Engineer: The target is a bacterial bis(5'-adenosyl)-triphosphatase, and the site consists mostly of loops, including its N-terminus. The binder is a nanobody, numbered sequentially rather than by an antibody scheme.

Target: MRCPFCSPALDQAQVILENVHCLFLQQPEPVLIGSGLIIPRQHRETLFDLTGEEWEATFSLLTQAKALLDQRYAPAGYNIGWNCGQVGGQEVFHAHLHVIPRYQDEPLAGKGIRYWLKQDSNKRSR

Starting nanobody: EVQLVESGGGLVQPGGSLRLSCAASGFPISDYFMSWVRQAPGKGLEWIGRIGFRDRTKYNPSLQSLVTISRDNSKNTLYLQMNSLRAEDTATYYCARVDVLTMEPQYWGQGTTVTVSS

The predicted pose of the binder on its target:
């Protein structure tokens, strides 16, 4: 299976912002309104494989993405994070930073990235 | 043109098994994440699971022991194996191509209906 975030597989219509090393990708979806991904142009499997330049470009593009999302959606907050490795929930092995605007009227407003992970059913059994 | 056509639905006895097929055209199924979703009469959509890179699967935890998703890339066909069927598994079953940015269905088939009745 070829990488969906590498050219030529990448759908250029999904590219909303870019800089020299990174792309901000977005597709409308029904629950996490305004959410998108920041990815390196080069194929890196996780954030731990980014070069220093790619890391800095990621932060720079994140700043631009936040400004855009603030303007378009006026969110009340954000969850920003990486899923690394299959156990961490990574399903596409091209590094991608989730950028998730959050809104005050969500039923889960105030619940952060640890909320579901801390359920009693997720306790390790031995 | 992207097309997905489900088949293999029908009437099955409680406790039985059924394998649904989804024939894809307009794209190579091997290059995409694919999903199965169902809708019981009068109910909302219920995600069953998906298959992605290197045929790794992820399932709805409530259905994980009852279903298996697989695909045959040479036939460009996705499969859903269902076992130990019960009346509550009566639904229209859809396959879908997944948008990996959102992990949500992007293109849907028309569905195939499974009725579980004694």
């Amino acid at each position: 299976m070829r990488c969906p975030f590498c050219s030529p597989a990448l759908d250029q219509a999904q590219v909303i912002l870019e800089n020299v090393h990174c792309l901000f990708l977005q597709q409308p979806e029904p629950v996490l309104i305004g959410s998108g991904l920041i990815i390196p142009r080069q194929h890196r499997e996780t954030l731990f494989d980014l070069t220093g330049e790619e890391w800095e470009a990621t932060f720079s593009l994140l700043t631009q993405a936040k400004a855009l999302l603030d303007q378009r959606y006026a969110p009340a907050g954000y969850n920003i994070g990486w899923n690394c490795g299959q156990v961490g929930g990574q399903e596409v092995f091209h590094a991608h930073l989730h950028v998730i605007p959050r809104y005050q009227d969500e039923p889960l407003a105030g619940k952060g990235i640890r909320y579901w992970l801390k359920q009693d059913s997720n306790k390790r059994s031995r | 043109e992207v097309q997905l056509v489900e088949s293999g639905g029908g009437l099955v006895q409680p406790g039985g098994s059924l394998r649904l097929s989804c024939a894809a055209s307009g794209f190579p199924i091997s290059d995409y994440f694919m999903s199965w979703v169902r809708q019981a009469p009068g109910k909302g959509l219920e995600w069953i699971g998906r298959i992605g890179f290197r045929d790794r699967t992820k399932y709805n935890p409530s259905l994980q022991s009852l279903v298996t998703i697989s695909r045959d890339n040479s036939k460009n066909t996705l499969y859903l194996q269902m076992n130990s069927l019960r009346a509550e598994d009566t639904a229209t079953y859809y396959c879908a191509r997944v948008d990996v940015l959102t992990m949500e269905p992007q293109y849907w088939g028309q569905g195939t209906t499974v009725t579980v009745s004694s």

How do they meet?

Analyst: All structures and binding outcomes here are computed predictions, not experimental measurements. The binder's CDR3 places L101 among target F5, Q14, L25, Q26, Q27 and L37. In CDR2, R50 and K58 form salt bridges with target E91, while CDR1's F33 lies against target M1, E91 and V92.

Engineer: Each variant is compared with the incumbent, the best design so far. What does the binder replacement T102N do?

Analyst: Predicted binding is essentially unchanged, so threonine stays. This CDR3 position keeps touching target E29 and trades contact with Q27 for a hydrogen bond to the P28 backbone, apparently an even exchange.

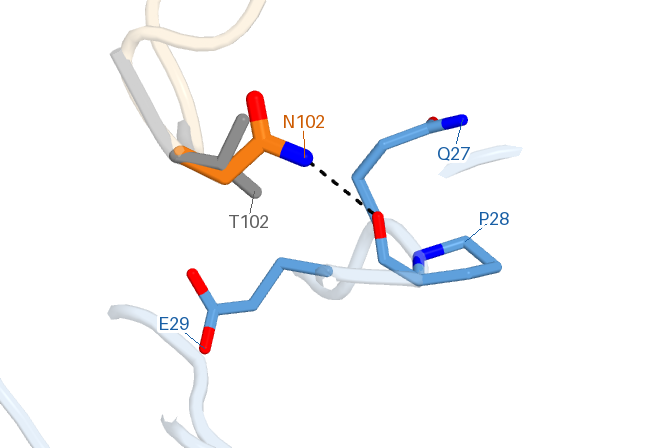
T102N, with the old side chain gray, the new one orange, and target Q27, P28 and E29 blue. These views use one predicted model apiece and draw its polar contacts as dashes; the discussion ignores those that don't recur across predictions.

Engineer: And D99T+L101I, also in CDR3?

Analyst: The pair is expected to reduce affinity. Position 99 switches its hydrogen bond from target Q14 to Q27, and isoleucine keeps leucine's target neighbours except F5. Either change could be responsible.

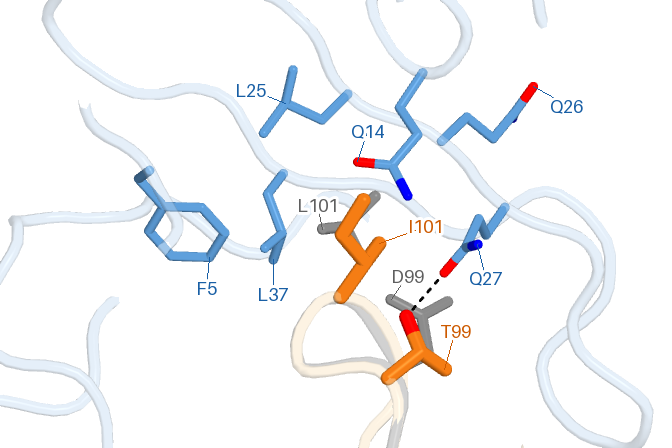
D99T+L101I beside target F5, Q14, L25 and Q27.

Engineer: What about D31W+R50K+K58H+D99S?

Analyst: Predicted binding is greatly reduced, with no reliable placement of the nanobody. The original residues supply salt bridges to target R2 and E91 and a hydrogen bond to Q14. Disturbing that polar network is a plausible cause.

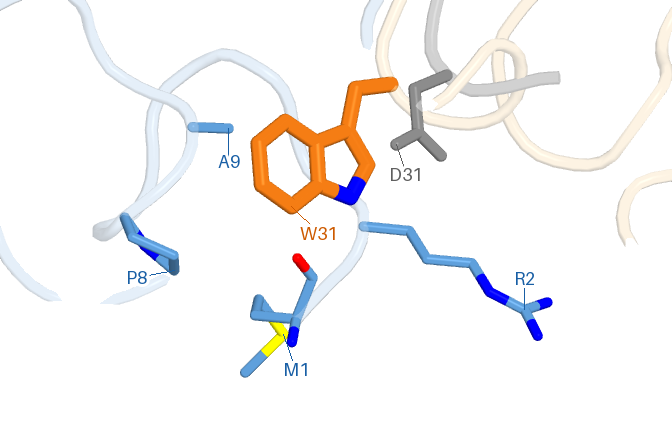
D31W near target M1, R2, P8 and A9.

Engineer: How does R56I+D99N+L101Y+T102N fare?

Analyst: It is predicted to strengthen binding and becomes the incumbent. In CDR2, hydrophobic I56 keeps target Q86 and adds F93. Y101 reaches target L10 and hydrogen-bonds to the backbones of P4 and D11, while N102 touches target Q27 and N99 only grazes it. Elsewhere, binder R54 gains target E45 and F93, and K58 bonds to the target's G89 backbone, though V100 loses target F5 and V92. No replacement can be credited individually.

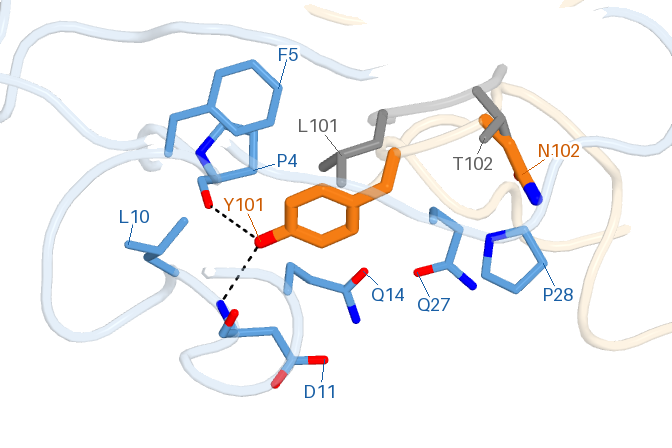
L101Y+T102N among target P4, F5, L10, D11 and Q27.

Engineer: From there, F53W+M103D?

Analyst: Expected affinity falls sharply. The larger CDR2 ring reaches target C3 and H43 but leaves P4, and binder K58 and Y101 lose bonds to the target backbone. D103 gives up methionine's contact with target E91, perhaps because the acids repel.

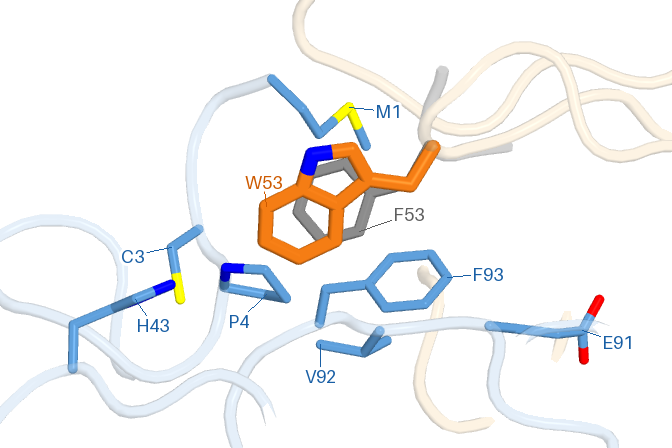
F53W with target M1, C3, P4, H43 and F93.

Engineer: What of R50H+K58G+Y101L+M103G?

Analyst: This is predicted to weaken binding severely, leaving the pose uncertain. R50, K58 and M103 all meet target E91 in the incumbent. Glycine and mostly neutral histidine probably cannot replace their charge and packing, and Y101's hydroxyl disappears too.

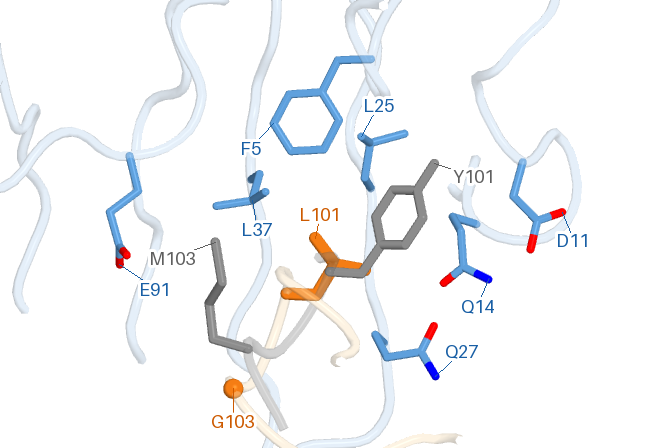
Y101L+M103G overlaid on the earlier pose, near target F5, Q14 and E91.

Engineer: And F33M+R54W?

Analyst: Predicted binding is much reduced, and no dependable complex emerges. The binder surrenders an aromatic ring against target M1, E91 and V92, along with the charge that pairs with target E45. Their effects cannot be separated.

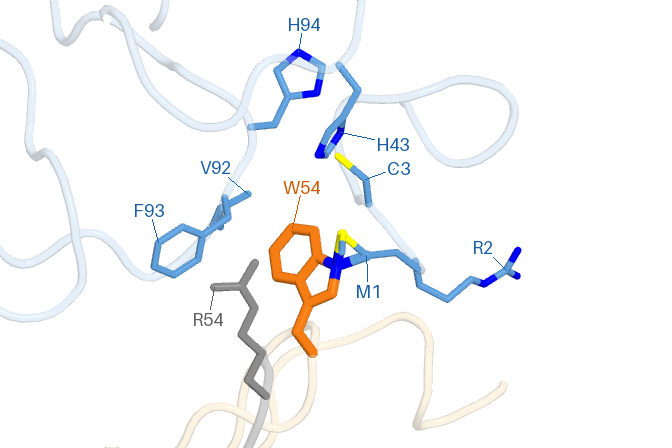
R54W near target M1, H43, F93 and H94.

Engineer: What happens with R54L+I56F?

Analyst: It is expected to reduce affinity greatly. New contacts are unresolved, but leucine cannot form a salt bridge with target E45, and phenylalanine might crowd target Q86 and F93.

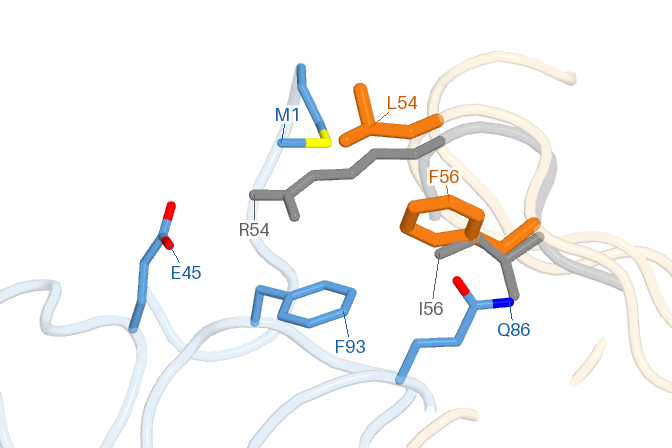
R54L+I56F beside target E45, Q86 and F93.

Engineer: Y101R by itself?

Analyst: That alone is predicted to weaken binding drastically, with no trustworthy pose. Tyrosine sits among target F5, L10 and L25, so the likely difficulty is burying a charge in hydrophobic surroundings.

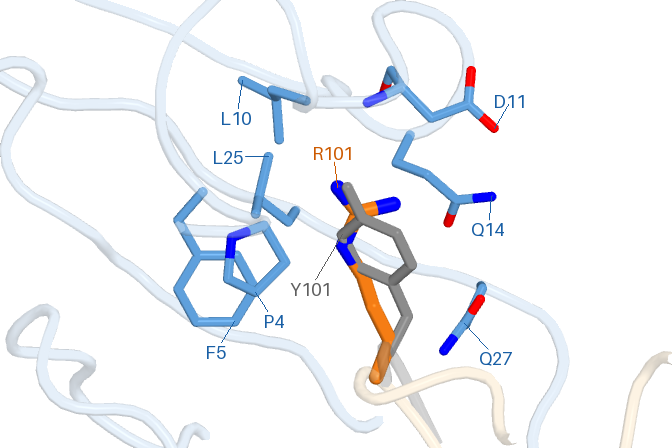
Y101R among target F5, L10, D11 and L25.

Engineer: How about G52D+F53W+I56V+E104Q?

Analyst: Predicted binding drops steeply, and the arrangement is unclear. Aspartate adds bulk and charge near target M1, while the replacements at 53 and 56 reshape side chains touching target F93. Any benefit from removing the acid near target E29 seems outweighed.

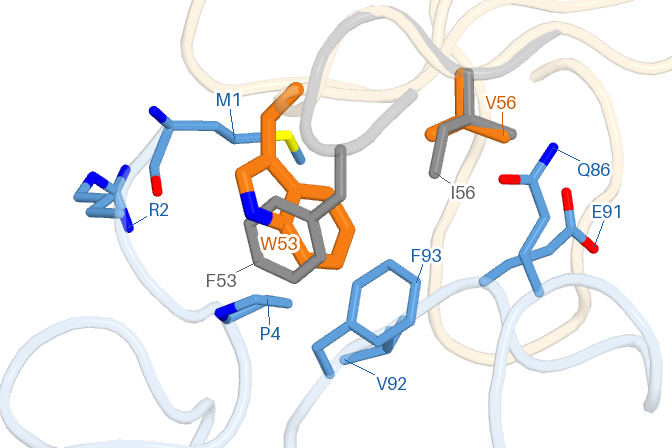
F53W+I56V superimposed on the earlier pose, with target M1, Q86, V92 and F93.

Engineer: And D31E+F33Y+I56N+Y101L?

Analyst: A large loss of affinity is expected. Residues facing target V92 and F93 become more polar, and Y101's hydrogen bonds to the target backbone are forfeited. Without a credible pose, the cause stays open.

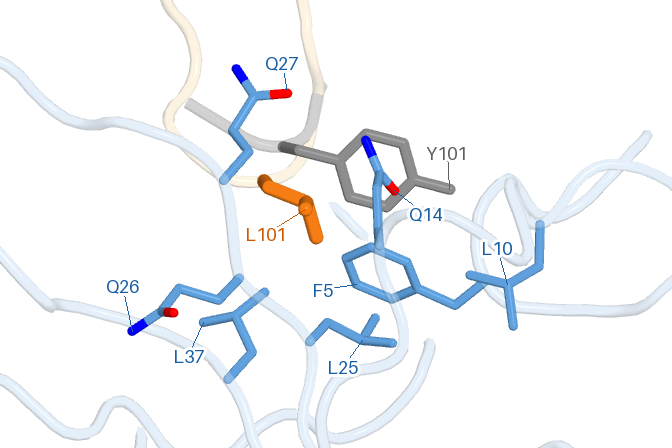
Y101L near target F5, L10, L25 and L37.

Engineer: What does Y101I do?

Analyst: Predicted binding is improved, making this the incumbent. Isoleucine loses tyrosine's backbone bonds and its contacts with target F5, L10 and D11, but keeps Q14, L25 and Q27 and adds Q26 and L37. Binder V100 regains target F5 and V92, and N99 hydrogen-bonds to target Q27. The compact side chain may seat CDR3 better, offsetting CDR2's lost contacts with target F93 and G89.

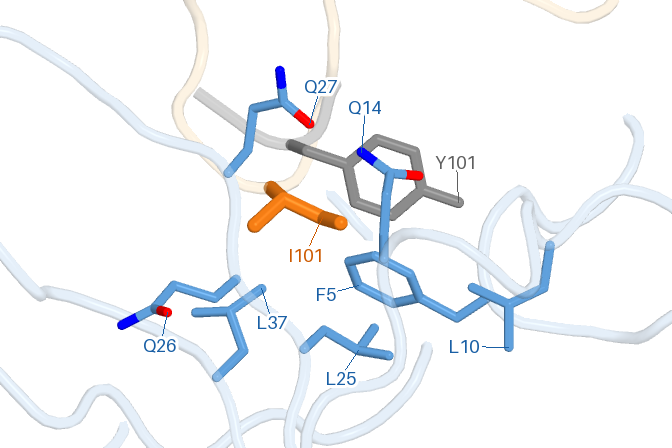
Y101I among target Q14, L25, Q26, Q27 and L37.

Engineer: On that design, F53Y+V100M?

Analyst: The pair is predicted to weaken binding markedly. Y53 still touches target M1 and F93, but M100 keeps only target P4, losing F5 and V92, and binder M103 leaves target E91. Methionine may be too long for the space valine fills, though its effect is not isolated.

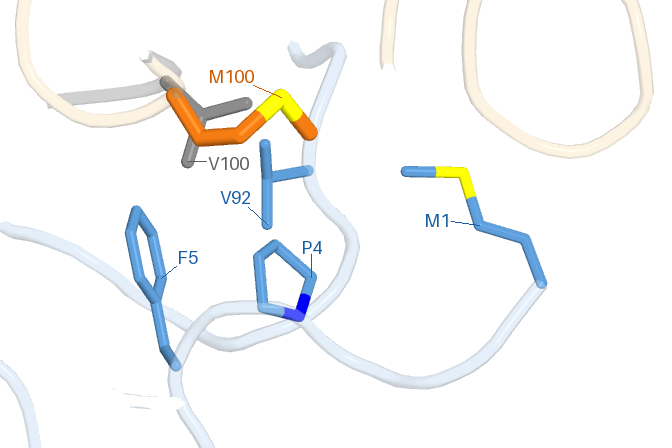
V100M beside target M1, P4, F5 and V92.

Engineer: What about I101L+M103H?

Analyst: Predicted binding is reduced. Leucine, branching farther from the backbone, gains target F5 but loses L25 and Q26. Histidine only brushes target E91, and binder K58 loses its salt bridge there, so both patches appear to loosen.

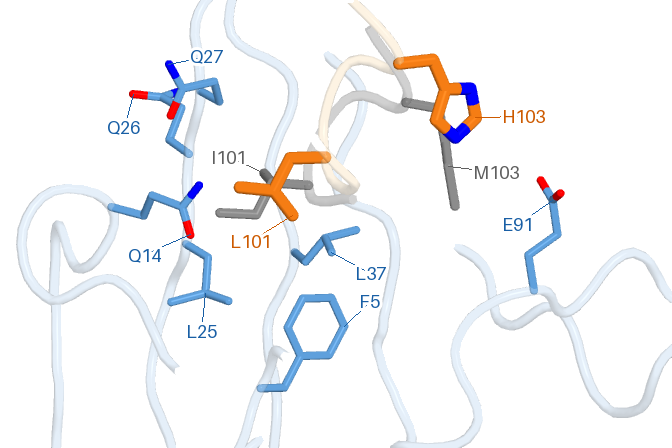
I101L+M103H with target F5, L25, Q26 and E91.

Engineer: And D31R+I56R+K58V+I101L?

Analyst: It is expected to reduce affinity heavily, and the nanobody has no settled position. R31 puts a positive charge where aspartate pairs with target R2, and V58 cannot pair with target E91. Poorer charge matching is a reasonable suspect.

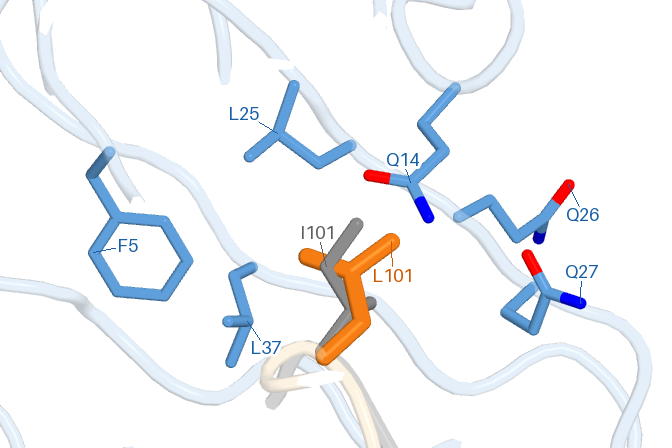
I101L near target F5, Q14, L25 and L37.

Engineer: E104L alone?

Analyst: Predicted binding is about the same, so the incumbent stays. Leucine rests against target E29, replacing a CDR3 acid close to that like charge. The chemistry looks favorable, and the contacts do not explain the absent gain.

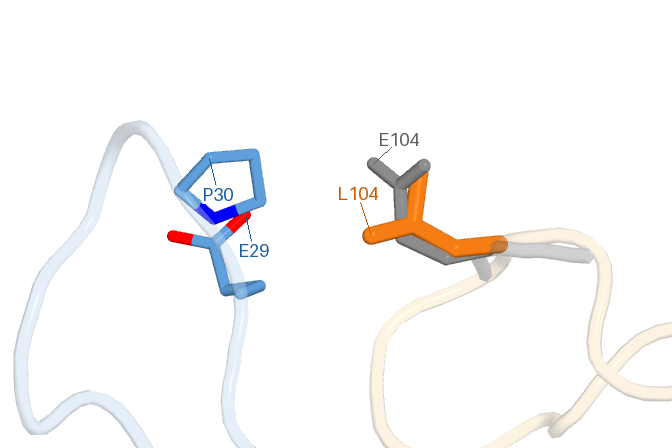
E104L beside target E29 and P30.

Engineer: How does F33Y+N99D+I101L+N102T do?

Analyst: Binding is predicted to be far weaker, with no reliable geometry. The asparagines that hydrogen-bond to target Q27 and the P28 backbone are gone. Yet this simply restores the starting CDR3, so the new hydroxyl near target M1, E91 and V92 may also contribute.

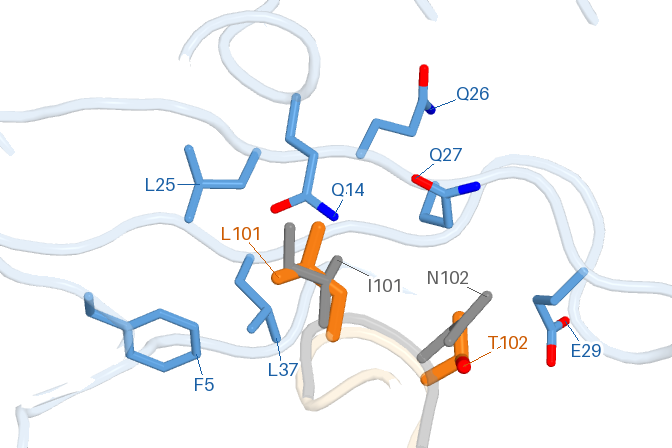
I101L+N102T among target L25, Q27, E29 and L37.

Engineer: And F33I+E104L?

Analyst: This is expected to enhance affinity and becomes the incumbent. I33 only skims target E91 and V92, while L104 lies against target E29 and P30. Binder I56 regains target F93, though N99 loses its bond to target Q27. Since E104L alone changes little, F33I seems to matter, independently or with it. Perhaps a smaller residue lets neighbouring loops settle.

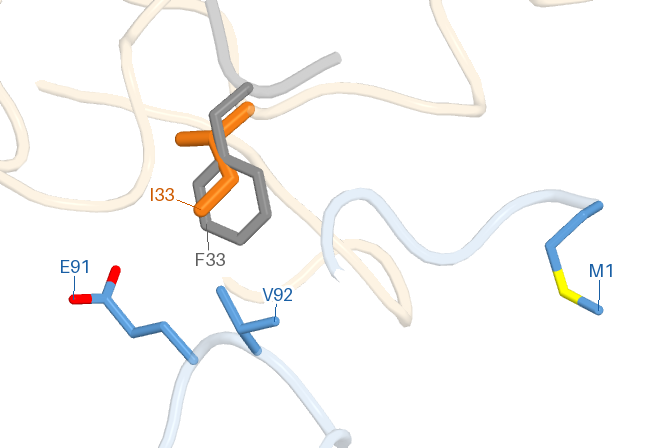
F33I near target M1, E91 and V92.

Engineer: Which design is best overall?

Analyst: The one carrying F33I+R56I+D99N+L101I+T102N+E104L, whose predicted binding is greatly improved over the start, with a confidently modelled interface.

Final nanobody: EVQLVESGGGLVQPGGSLRLSCAASGFPISDYIMSWVRQAPGKGLEWIGRIGFRDITKYNPSLQSLVTISRDNSKNTLYLQMNSLRAEDTATYYCARVNVINMLPQYWGQGTTVTVSS

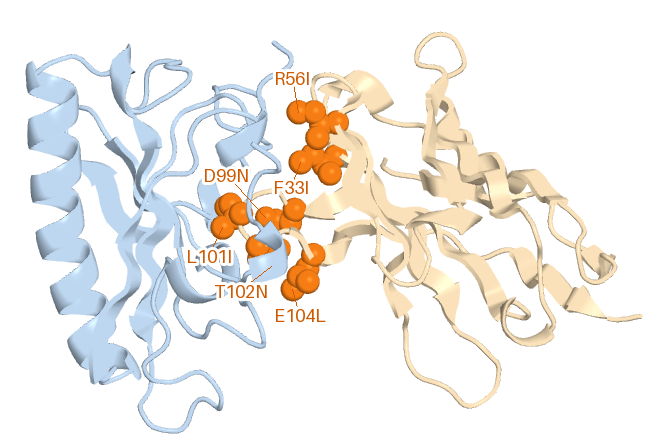
The whole final complex, with the target pale blue, the binder pale orange, and side chains differing from the start as orange spheres.

Engineer: What does this target want from a binder?

Analyst: The predictions favor compact hydrophobic residues in CDR3: V100 against target P4, F5 and V92, and I101 against target L25 and L37. Beside them, N99 and N102 offer hydrogen bonds to target Q14 and the P28 backbone, M103 covers target E91, and L104 meets target E29 and P30.

In CDR2, they favor positive R50 and K58 at target E91 and R54 at target E45, with nonpolar F53 and I56 around target F93. In CDR1, D31 stays beside target R2, and isoleucine suits position 33 when accompanied by L104.

The clearest thing to avoid is arginine at 101. Variants that remove those CDR2 charges, enlarge 53 or 100, or replace M103 also have lower predicted affinity, although that evidence comes entirely from combined replacements.